The binder, a nanobody, covers a patch of helix, strand and loops on a YdhG-like domain-containing protein from Hyphomonadaceae.

Target sequence: MSKAALAAPTVEAAFDAFPPPARAYLLQLRGLILTTAQETQGVGPLTETLKWGEPAYLTAATKSGTTIRLGWKPAAPNTAQLLVHCSTTLVNDWRERYADKLAFSGTRAIDLDITAPLPRAELAHCIAMALTYHARKPAK

Starting binder: DVQLQESGGGLVQAGGSLRLSCAASGSLSSFGFVGWWRQAPGKEREFVARIDREGDIYLADSVKGRFTISIDSAENTLALQMNRLKPEDTAVYYCFAINEKVYWGQGTQVTVSS

Computed backbone of the complex, before any changes:
């Protein structure tokens, strides 16, 4: 009832602060992140939280990967972003595989057109690479 | 914990203006977002406006062109300037700040008479 504003200190509030088309798209991307984590060996349960007010997905239990964040900026209203830490090699690794199918910004982001279908197969692979980023360091 | 307190609400005629302020016990610049939500009687709360820490502003379509959001860093206050008010803007207005948690104020009533 009227205490809903005080009782919503959650990731839901962050999603509700995106414009409706971006919110719908980012919720699909959230679903893909969660599904990919379940289907990828060694990732374990994700921690869903906020980093600087943006939805963020951490492999806190296993520490197998790097944090994924979801973003949107008013300056590019039809673009949603999947963000990773700029110190990783992920965007460069992703670009080598998917330059003809996905768009990227610098070393931090996949740029996604919210007016087009979510590219599920390509994104699932990119997400799995992020969620196993530290675990994929072979000893040899 | 961060405490947020809104002020500046009241009764105004349609077409009029009001300025809301939100005082914070901690630095507003330390949050990912700060902004305003509102809730009319019997309705779900509605996003109004936000500023992120890079200064990027997002306004809901229903208030774009009429409302302006700003931060006064020296006074550590968040402001919402509301112009050309309509009866549909009648609501309790809540200040919010968000980083890893969401902090809400207690709300201030804005009533726009026709």

Numbering runs sequentially along each chain and follows no antibody scheme. The target's helical part presents Thr10, Ala13, Asp16 and Ala17, and its strands present Leu50, Lys51 and Glu54. Its loops add Phe18, Pro19, Trp52, Gly53, Trp72, Lys73 and Pro74.

Nothing here was tested at the bench: all structures and effects on binding are a model's predictions. Each candidate alters the working design, the best binder so far, and is compared with it. Changes are always to the binder and carry forward only where stated.

## Candidate 1

Problem: What does Ile57Gln do in CDR2?

Solution: It is predicted to be harmless, with no real gain. Both side chains only graze the target's Pro74, which probably leaves room for either a greasy or a polar residue. Ile57 stays.

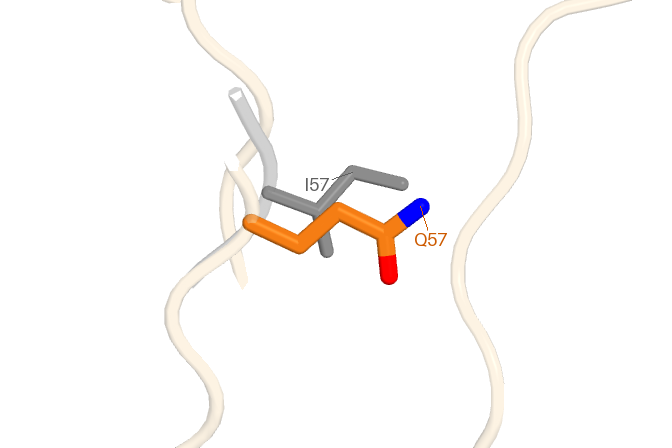
Ile57Gln, with the old side chain gray and the new one orange; target residues, blue in these close-ups, are too distant to appear here. These views use one predicted model apiece and draw its polar contacts as dashes; the text goes by what most predictions agree on, which may be fewer bonds.

## Candidate 2

Problem: How does Tyr58Gln, in CDR2, fare?

Solution: The change is predicted to be very harmful. Tyrosine rests against the target's Pro19 and Trp72, and with glutamine the binder finds no reliable placement. A flexible amide probably cannot replace an aromatic face against these rings.

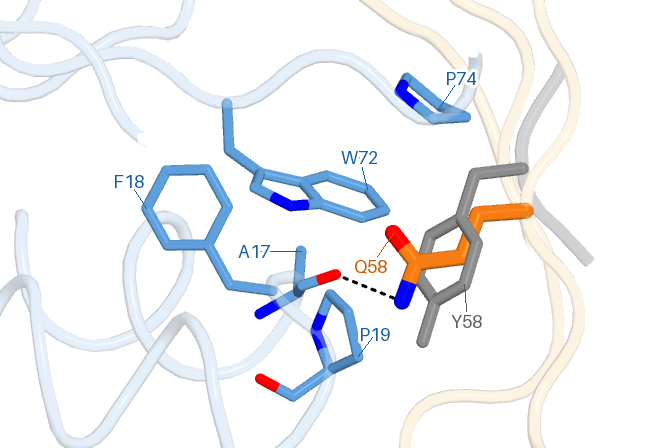
Tyr58Gln beside target Phe18, Pro19 and Trp72.

## Candidate 3

Problem: What follows from Ser30Arg in CDR1 with Arg50Phe and Arg53Leu in CDR2?

Solution: Together they are predicted to be severely harmful. Arg53 lay against the target's Trp52, which Ser30 brushed, while Arg50 skimmed target Ala17, Phe18 and Trp72. The new complex is too uncertain to interpret, and no single change can be blamed.

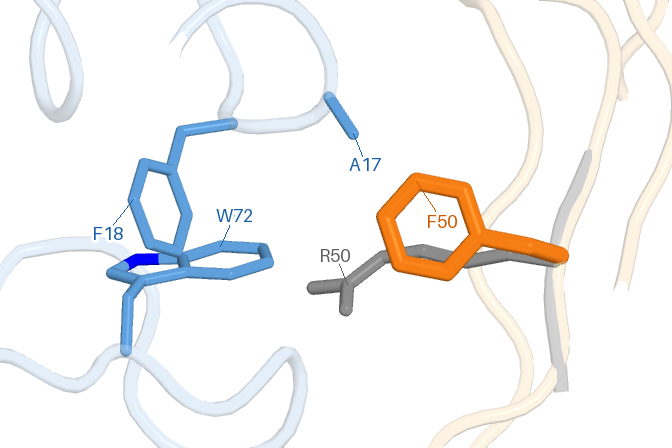
Arg50Phe, laid onto the earlier pose, near target Ala17, Phe18 and Trp72.

## Candidate 4

Problem: Consider Gly32Tyr in CDR1 with Asp52Glu and Ile57Val in CDR2. What happens?

Solution: The set is predicted to be very harmful, leaving no dependable pose. Gly32 sat close to target Trp52 and Gly53, Asp52 formed a salt bridge with target Lys73, and Ile57 was peripheral. Crowding or a displaced charge could be responsible.

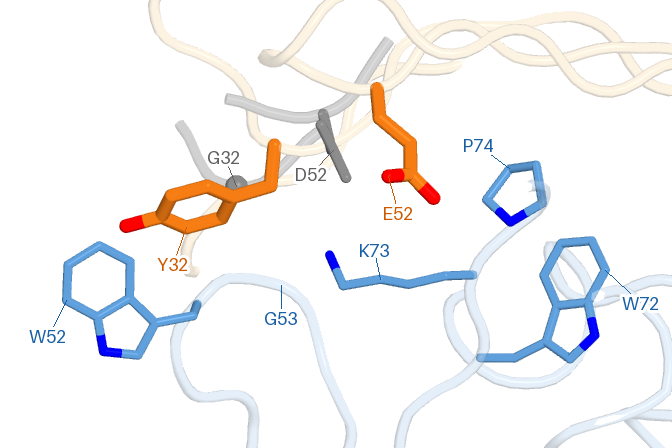
Gly32Tyr and Asp52Glu with target Trp52, Gly53 and Lys73.

## Candidate 5

Problem: How does the binder respond to Phe31Gln in CDR1 plus Arg50Trp and Ile57Val in CDR2?

Solution: The response is predicted to be strongly harmful, and the binding arrangement becomes uncertain. All three original residues touched the target only lightly, so lost contacts explain little. A bulky tryptophan may fit poorly near target Phe18 and Trp72, but it is not tested alone.

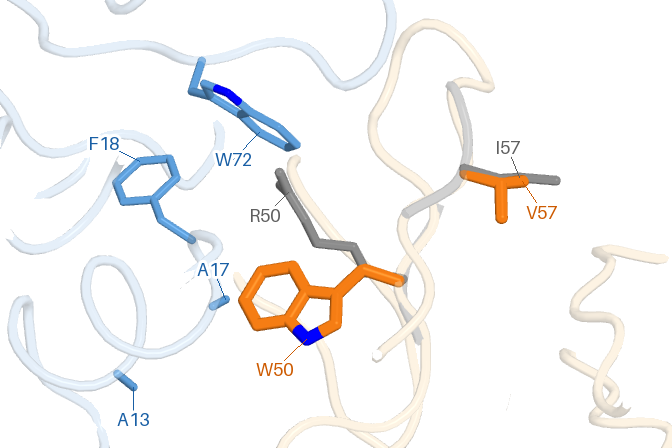
Arg50Trp and Ile57Val, laid onto the earlier pose, with target Ala17, Phe18 and Trp72.

## Candidate 6

Problem: What is the effect of Asp52Glu by itself?

Solution: This one change is predicted to be very harmful, with no trustworthy pose. Glutamate keeps the charge but adds a methylene group, so the salt bridge to target Lys73, or the loop around it, seems to need aspartate's shorter reach. This could suffice to explain candidate 4.

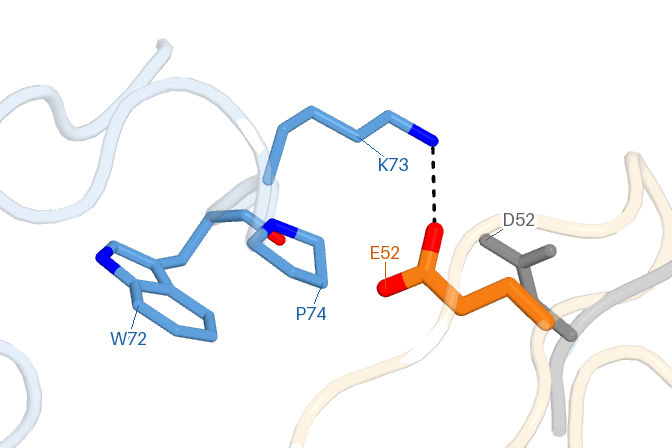
Asp52Glu beside target Trp72, Lys73 and Pro74.

## Candidate 7

Problem: What comes of Glu54Thr and Asp56Asn in CDR2 with Ile98Glu in CDR3?

Solution: The trio is predicted to be highly harmful. It removes two acids that paired with target Lys73 and puts a charge where isoleucine met target Ala14, Leu50 and Gly53. Either could be why the binder no longer settles convincingly.

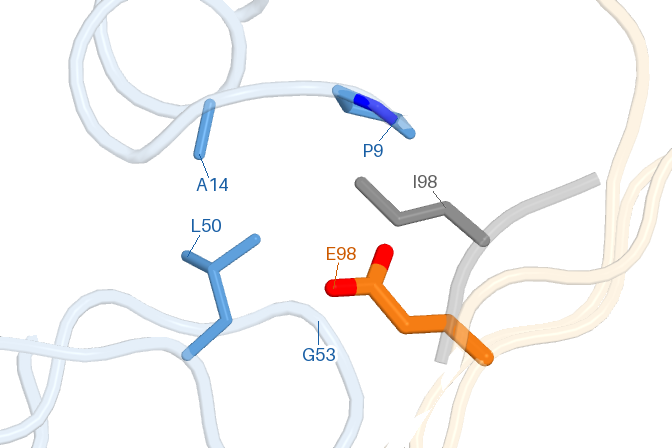
Ile98Glu near target Ala14, Leu50 and Gly53.

## Candidate 8

Problem: How do Gly32Ala and Phe33Met in CDR1 fare with Arg53Ser in CDR2?

Solution: They are predicted to be very harmful, and the pose is unresolved. Phe33 covered target Gly53 and Glu54, while Arg53 and, more lightly, Gly32 met target Trp52. Losing a flat ring and a long side chain may strip this area of support.

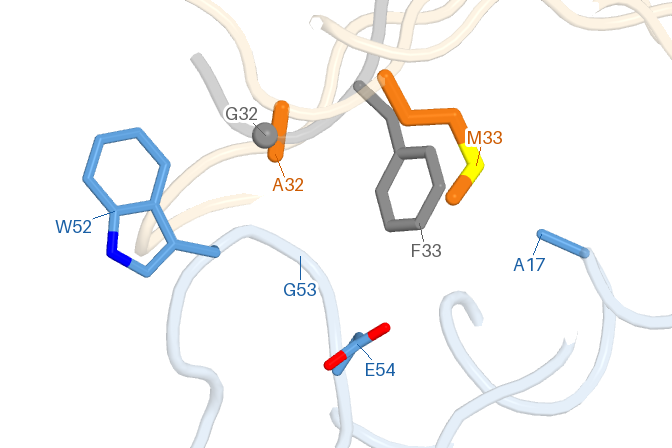
Phe33Met and Gly32Ala with target Trp52, Gly53 and Glu54.

## Candidate 9

Problem: What does Val102Gly do in CDR3?

Solution: It is predicted to be helpful and joins the working design. Valine only grazed target Thr10 and Ala13, and glycine makes no lasting contact. Elsewhere, the binder's Trp37 gains packing on target Ala13, and its Glu100 on target Lys51. The benefit may therefore be indirect, through a small resettling of the binder.

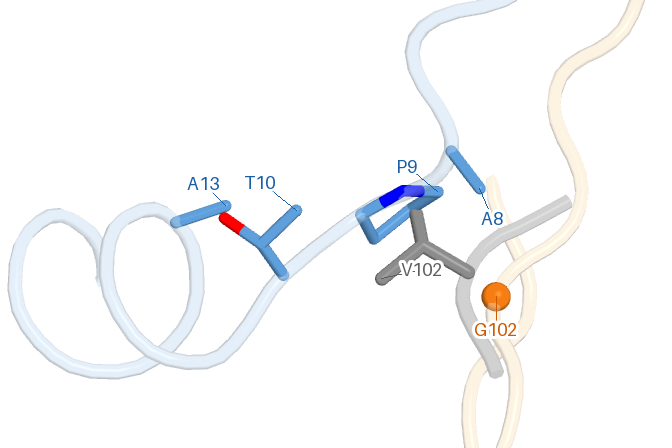
Val102Gly near target Thr10 and Ala13.

## Candidate 10

Problem: What results from Arg53Ser and Asp56Arg in CDR2 with Glu100Val in CDR3?

Solution: The result is predicted to be severely harmful, with no credible placement. Arg53 lay on target Trp52 and Asp56 on target Pro74, while Glu100 formed a salt bridge with target Lys51. Valine cannot keep that bridge, and the new arginine may repel target Lys73.

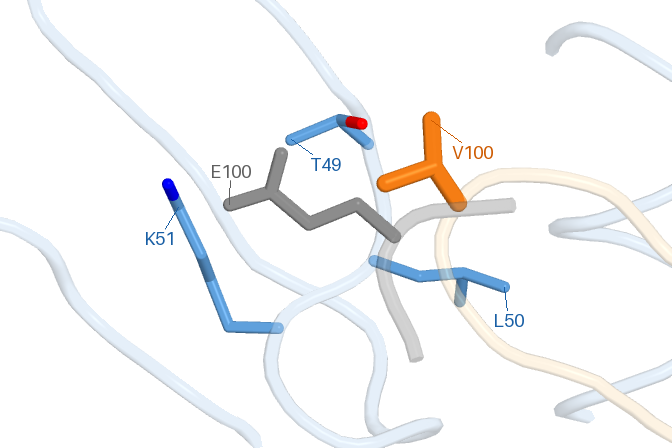
Glu100Val beside target Thr49, Leu50 and Lys51.

## Candidate 11

Problem: How does Tyr58His in CDR2 do alongside Gly102Thr and Tyr103Phe in CDR3?

Solution: This combination is predicted to be very harmful and cannot be placed reliably. Neither CDR3 residue had a stable contact, whereas Tyr58 nestled against target Phe18, Pro19 and Trp72. Given candidate 2, the smaller, more polar histidine is the likeliest suspect.

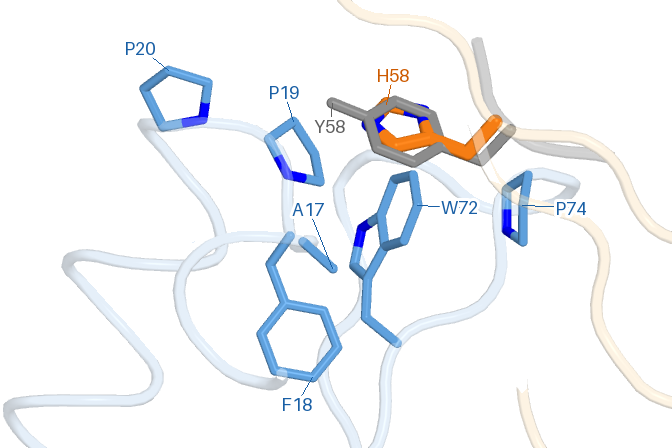
Tyr58His among target Phe18, Pro19 and Trp72.

## Candidate 12

Problem: What happens with Asp56Val in CDR2 plus Asn99Asp and Glu100Phe in CDR3?

Solution: The three are predicted to be strongly harmful, leaving the pose in doubt. Asp56 touched target Pro74, and Asn99 lay against target Trp52 with a backbone hydrogen bond to target Gly53. Glu100 again loses the charge that suits target Lys51, a plausible but unisolated cause.

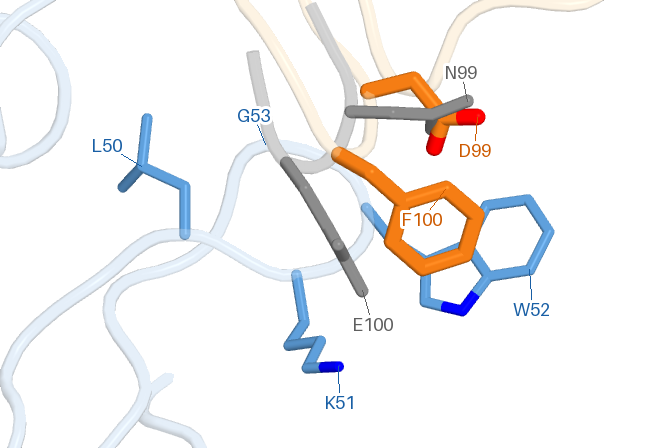
Asn99Asp and Glu100Phe with target Lys51, Trp52 and Gly53.

## Candidate 13

Problem: What about Asn99Gly alone?

Solution: In this working design it is predicted to be very harmful, and no clear pose emerges. Glycine could still bond to the backbone of target Gly53, but it gives up packing on target Trp52 and adds flexibility. With its present neighbours, the loop may be unable to compensate.

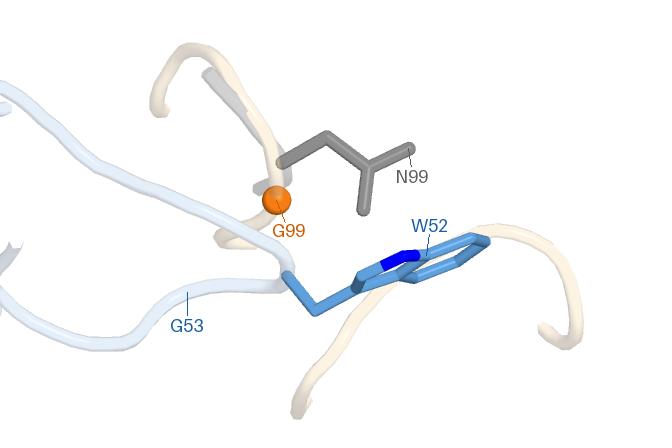
Asn99Gly beside target Trp52 and Gly53.

## Candidate 14

Problem: How does Asn99Ser fare?

Solution: Serine is predicted to be very harmful. The backbone bond to target Gly53 survives, but the packing on target Trp52 goes, as do both contacts gained in candidate 9. The binder's Trp104 newly meets target Leu6, suggesting a shifted fit that does not repay those losses.

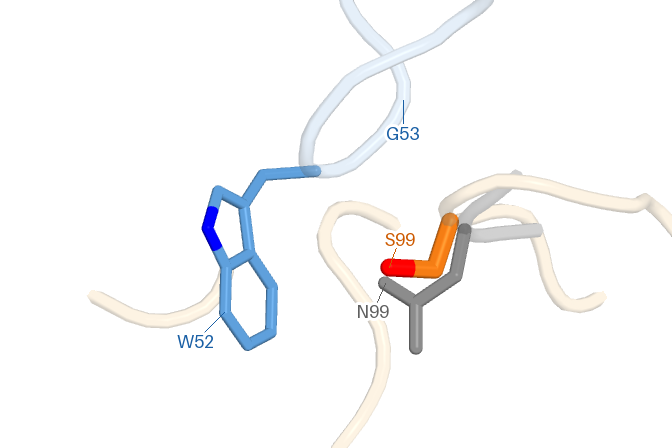
Asn99Ser beside target Trp52 and Gly53.

## Candidate 15

Problem: What follows from Ile57Gln in CDR2 with Lys101Thr and Gly102Ile in CDR3?

Solution: The set is predicted to be helpful, and all three changes carry forward. Ile102 packs against target Thr10 and Thr101 brushes it, where neither predecessor held a contact. The binder's Arg50 gains a hydrogen bond to the backbone of target Ala17, although Glu100 loses its packing on target Lys51. Gln57 still only grazes target Pro74 and was neutral alone, so the CDR3 pair probably contributes more.

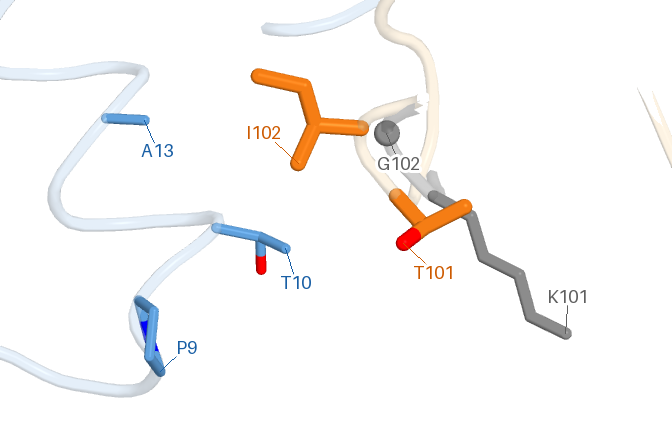
Gly102Ile and Lys101Thr near target Pro9, Thr10 and Ala13.

## Candidate 16

Problem: What do Arg50Leu, Gln57Ile and Tyr58Ile do in CDR2?

Solution: They are predicted to be highly harmful. The binder's Leu50 reaches target Trp72 and Pro74 but cannot keep arginine's bond to target Ala17. Ile58 holds target Pro19 and Trp72, trading target Phe18 for Pro74 and Pro77, while position 57 remains marginal. The binder's Phe33 and Phe47 find new partners, but Asp52 loses target Lys73 and Asn99 slips off target Trp52. The added greasy contact apparently cannot replace the original fit.

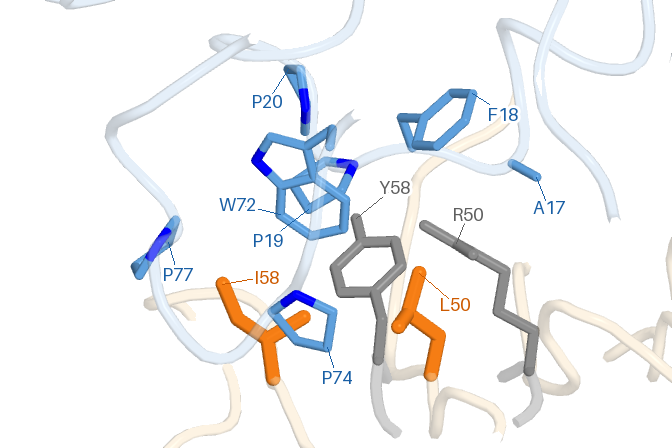
Tyr58Ile and Arg50Leu among target Phe18, Pro19, Trp72 and Pro74.

## Candidate 17

Problem: How do Phe31Tyr and Gly32Leu in CDR1 fare with Arg53Leu in CDR2?

Solution: The group is predicted to be very harmful, with no convincing pose. All three positions bordered target Trp52, Arg53 most closely. Leucine may crowd position 32, and at 53 it lacks the flat, charged group that suits a tryptophan ring.

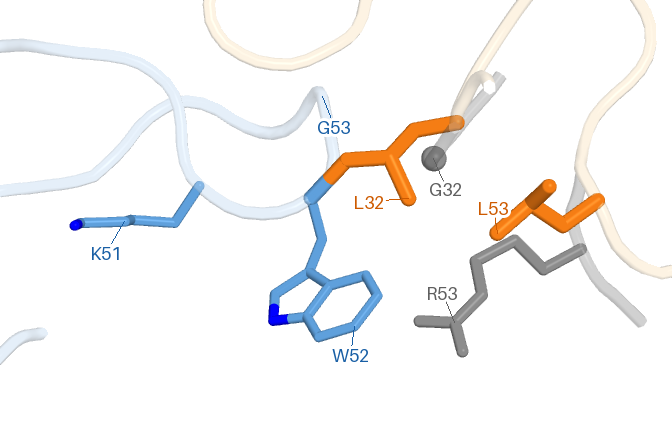
Gly32Leu and Arg53Leu near target Lys51, Trp52 and Gly53.

## Candidate 18

Problem: What comes of Asp56Ser in CDR2 with Ile98Ser and Asn99Gly in CDR3?

Solution: Together they are predicted to be helpful and enter the working design. Ser56 loosens contact with target Pro74, and Ser98 gives up packing on target Leu50, which Ile102 now covers. Gly99 forms backbone hydrogen bonds with both target Trp52 and Gly53, and Glu100 regains packing on target Lys51. Glycine was predicted to be harmful in candidate 13, so its new neighbours may let the loop lie closer, though no change earns the credit alone.

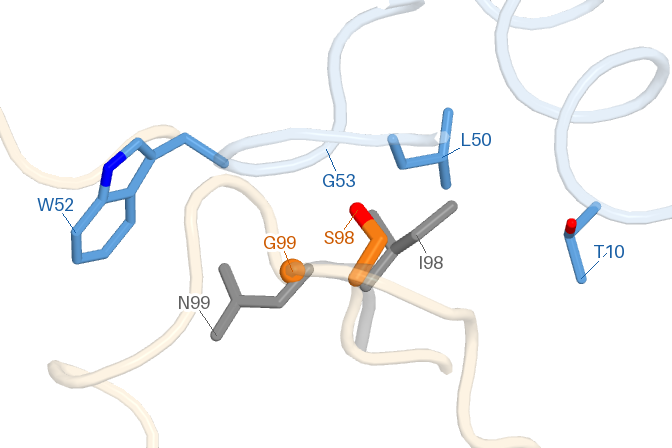
Asn99Gly and Ile98Ser with target Leu50, Trp52 and Gly53.

## What the predictions favor

Candidate 18 is the best design, predicted to be far better than the start and modelled with a confident interface. It carries Asp56Ser, Ile57Gln, Ile98Ser, Asn99Gly, Lys101Thr and Val102Ile.

Final binder: DVQLQESGGGLVQAGGSLRLSCAASGSLSSFGFVGWWRQAPGKEREFVARIDREGSQYLADSVKGRFTISIDSAENTLALQMNRLKPEDTAVYYCFASGETIYWGQGTQVTVSS

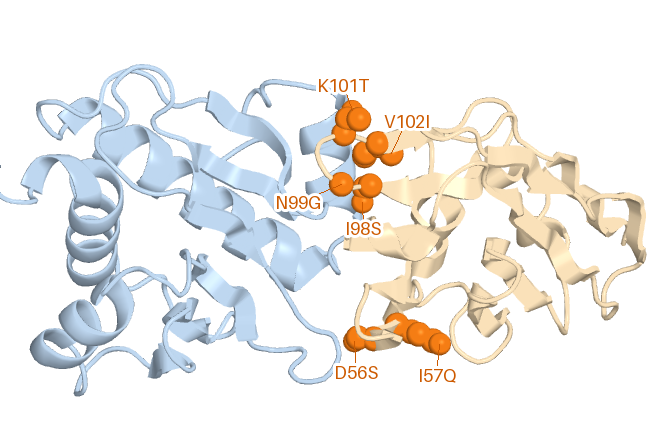
The final complex, with the target pale blue, the binder pale orange and side chains that differ from the start as orange spheres.

The clearest preferences are for a short acid at binder position 52, facing target Lys73, and a large aromatic at 58, against target Phe18, Pro19 and Trp72. The predictions also favor keeping Glu100 for target Lys51, Arg53 for target Trp52 and Phe33 over target Gly53 and Glu54, although these were changed only in groups. The framework's Trp37 and Phe47, never varied, cover the target's helix.

In CDR3, the favored arrangement pairs the backbone at 99 with target Trp52 and Gly53, with a small residue at 98 and a hydrophobic one at 102 reaching target Thr10 and Leu50. Position 57 accepts isoleucine or glutamine.

The predictions argue against lengthening Asp52, replacing Tyr58 or shrinking Asn99 in isolation. More tentatively, they discourage enlarging Gly32 or exchanging Arg50, Arg53 or Glu100 for hydrophobic residues.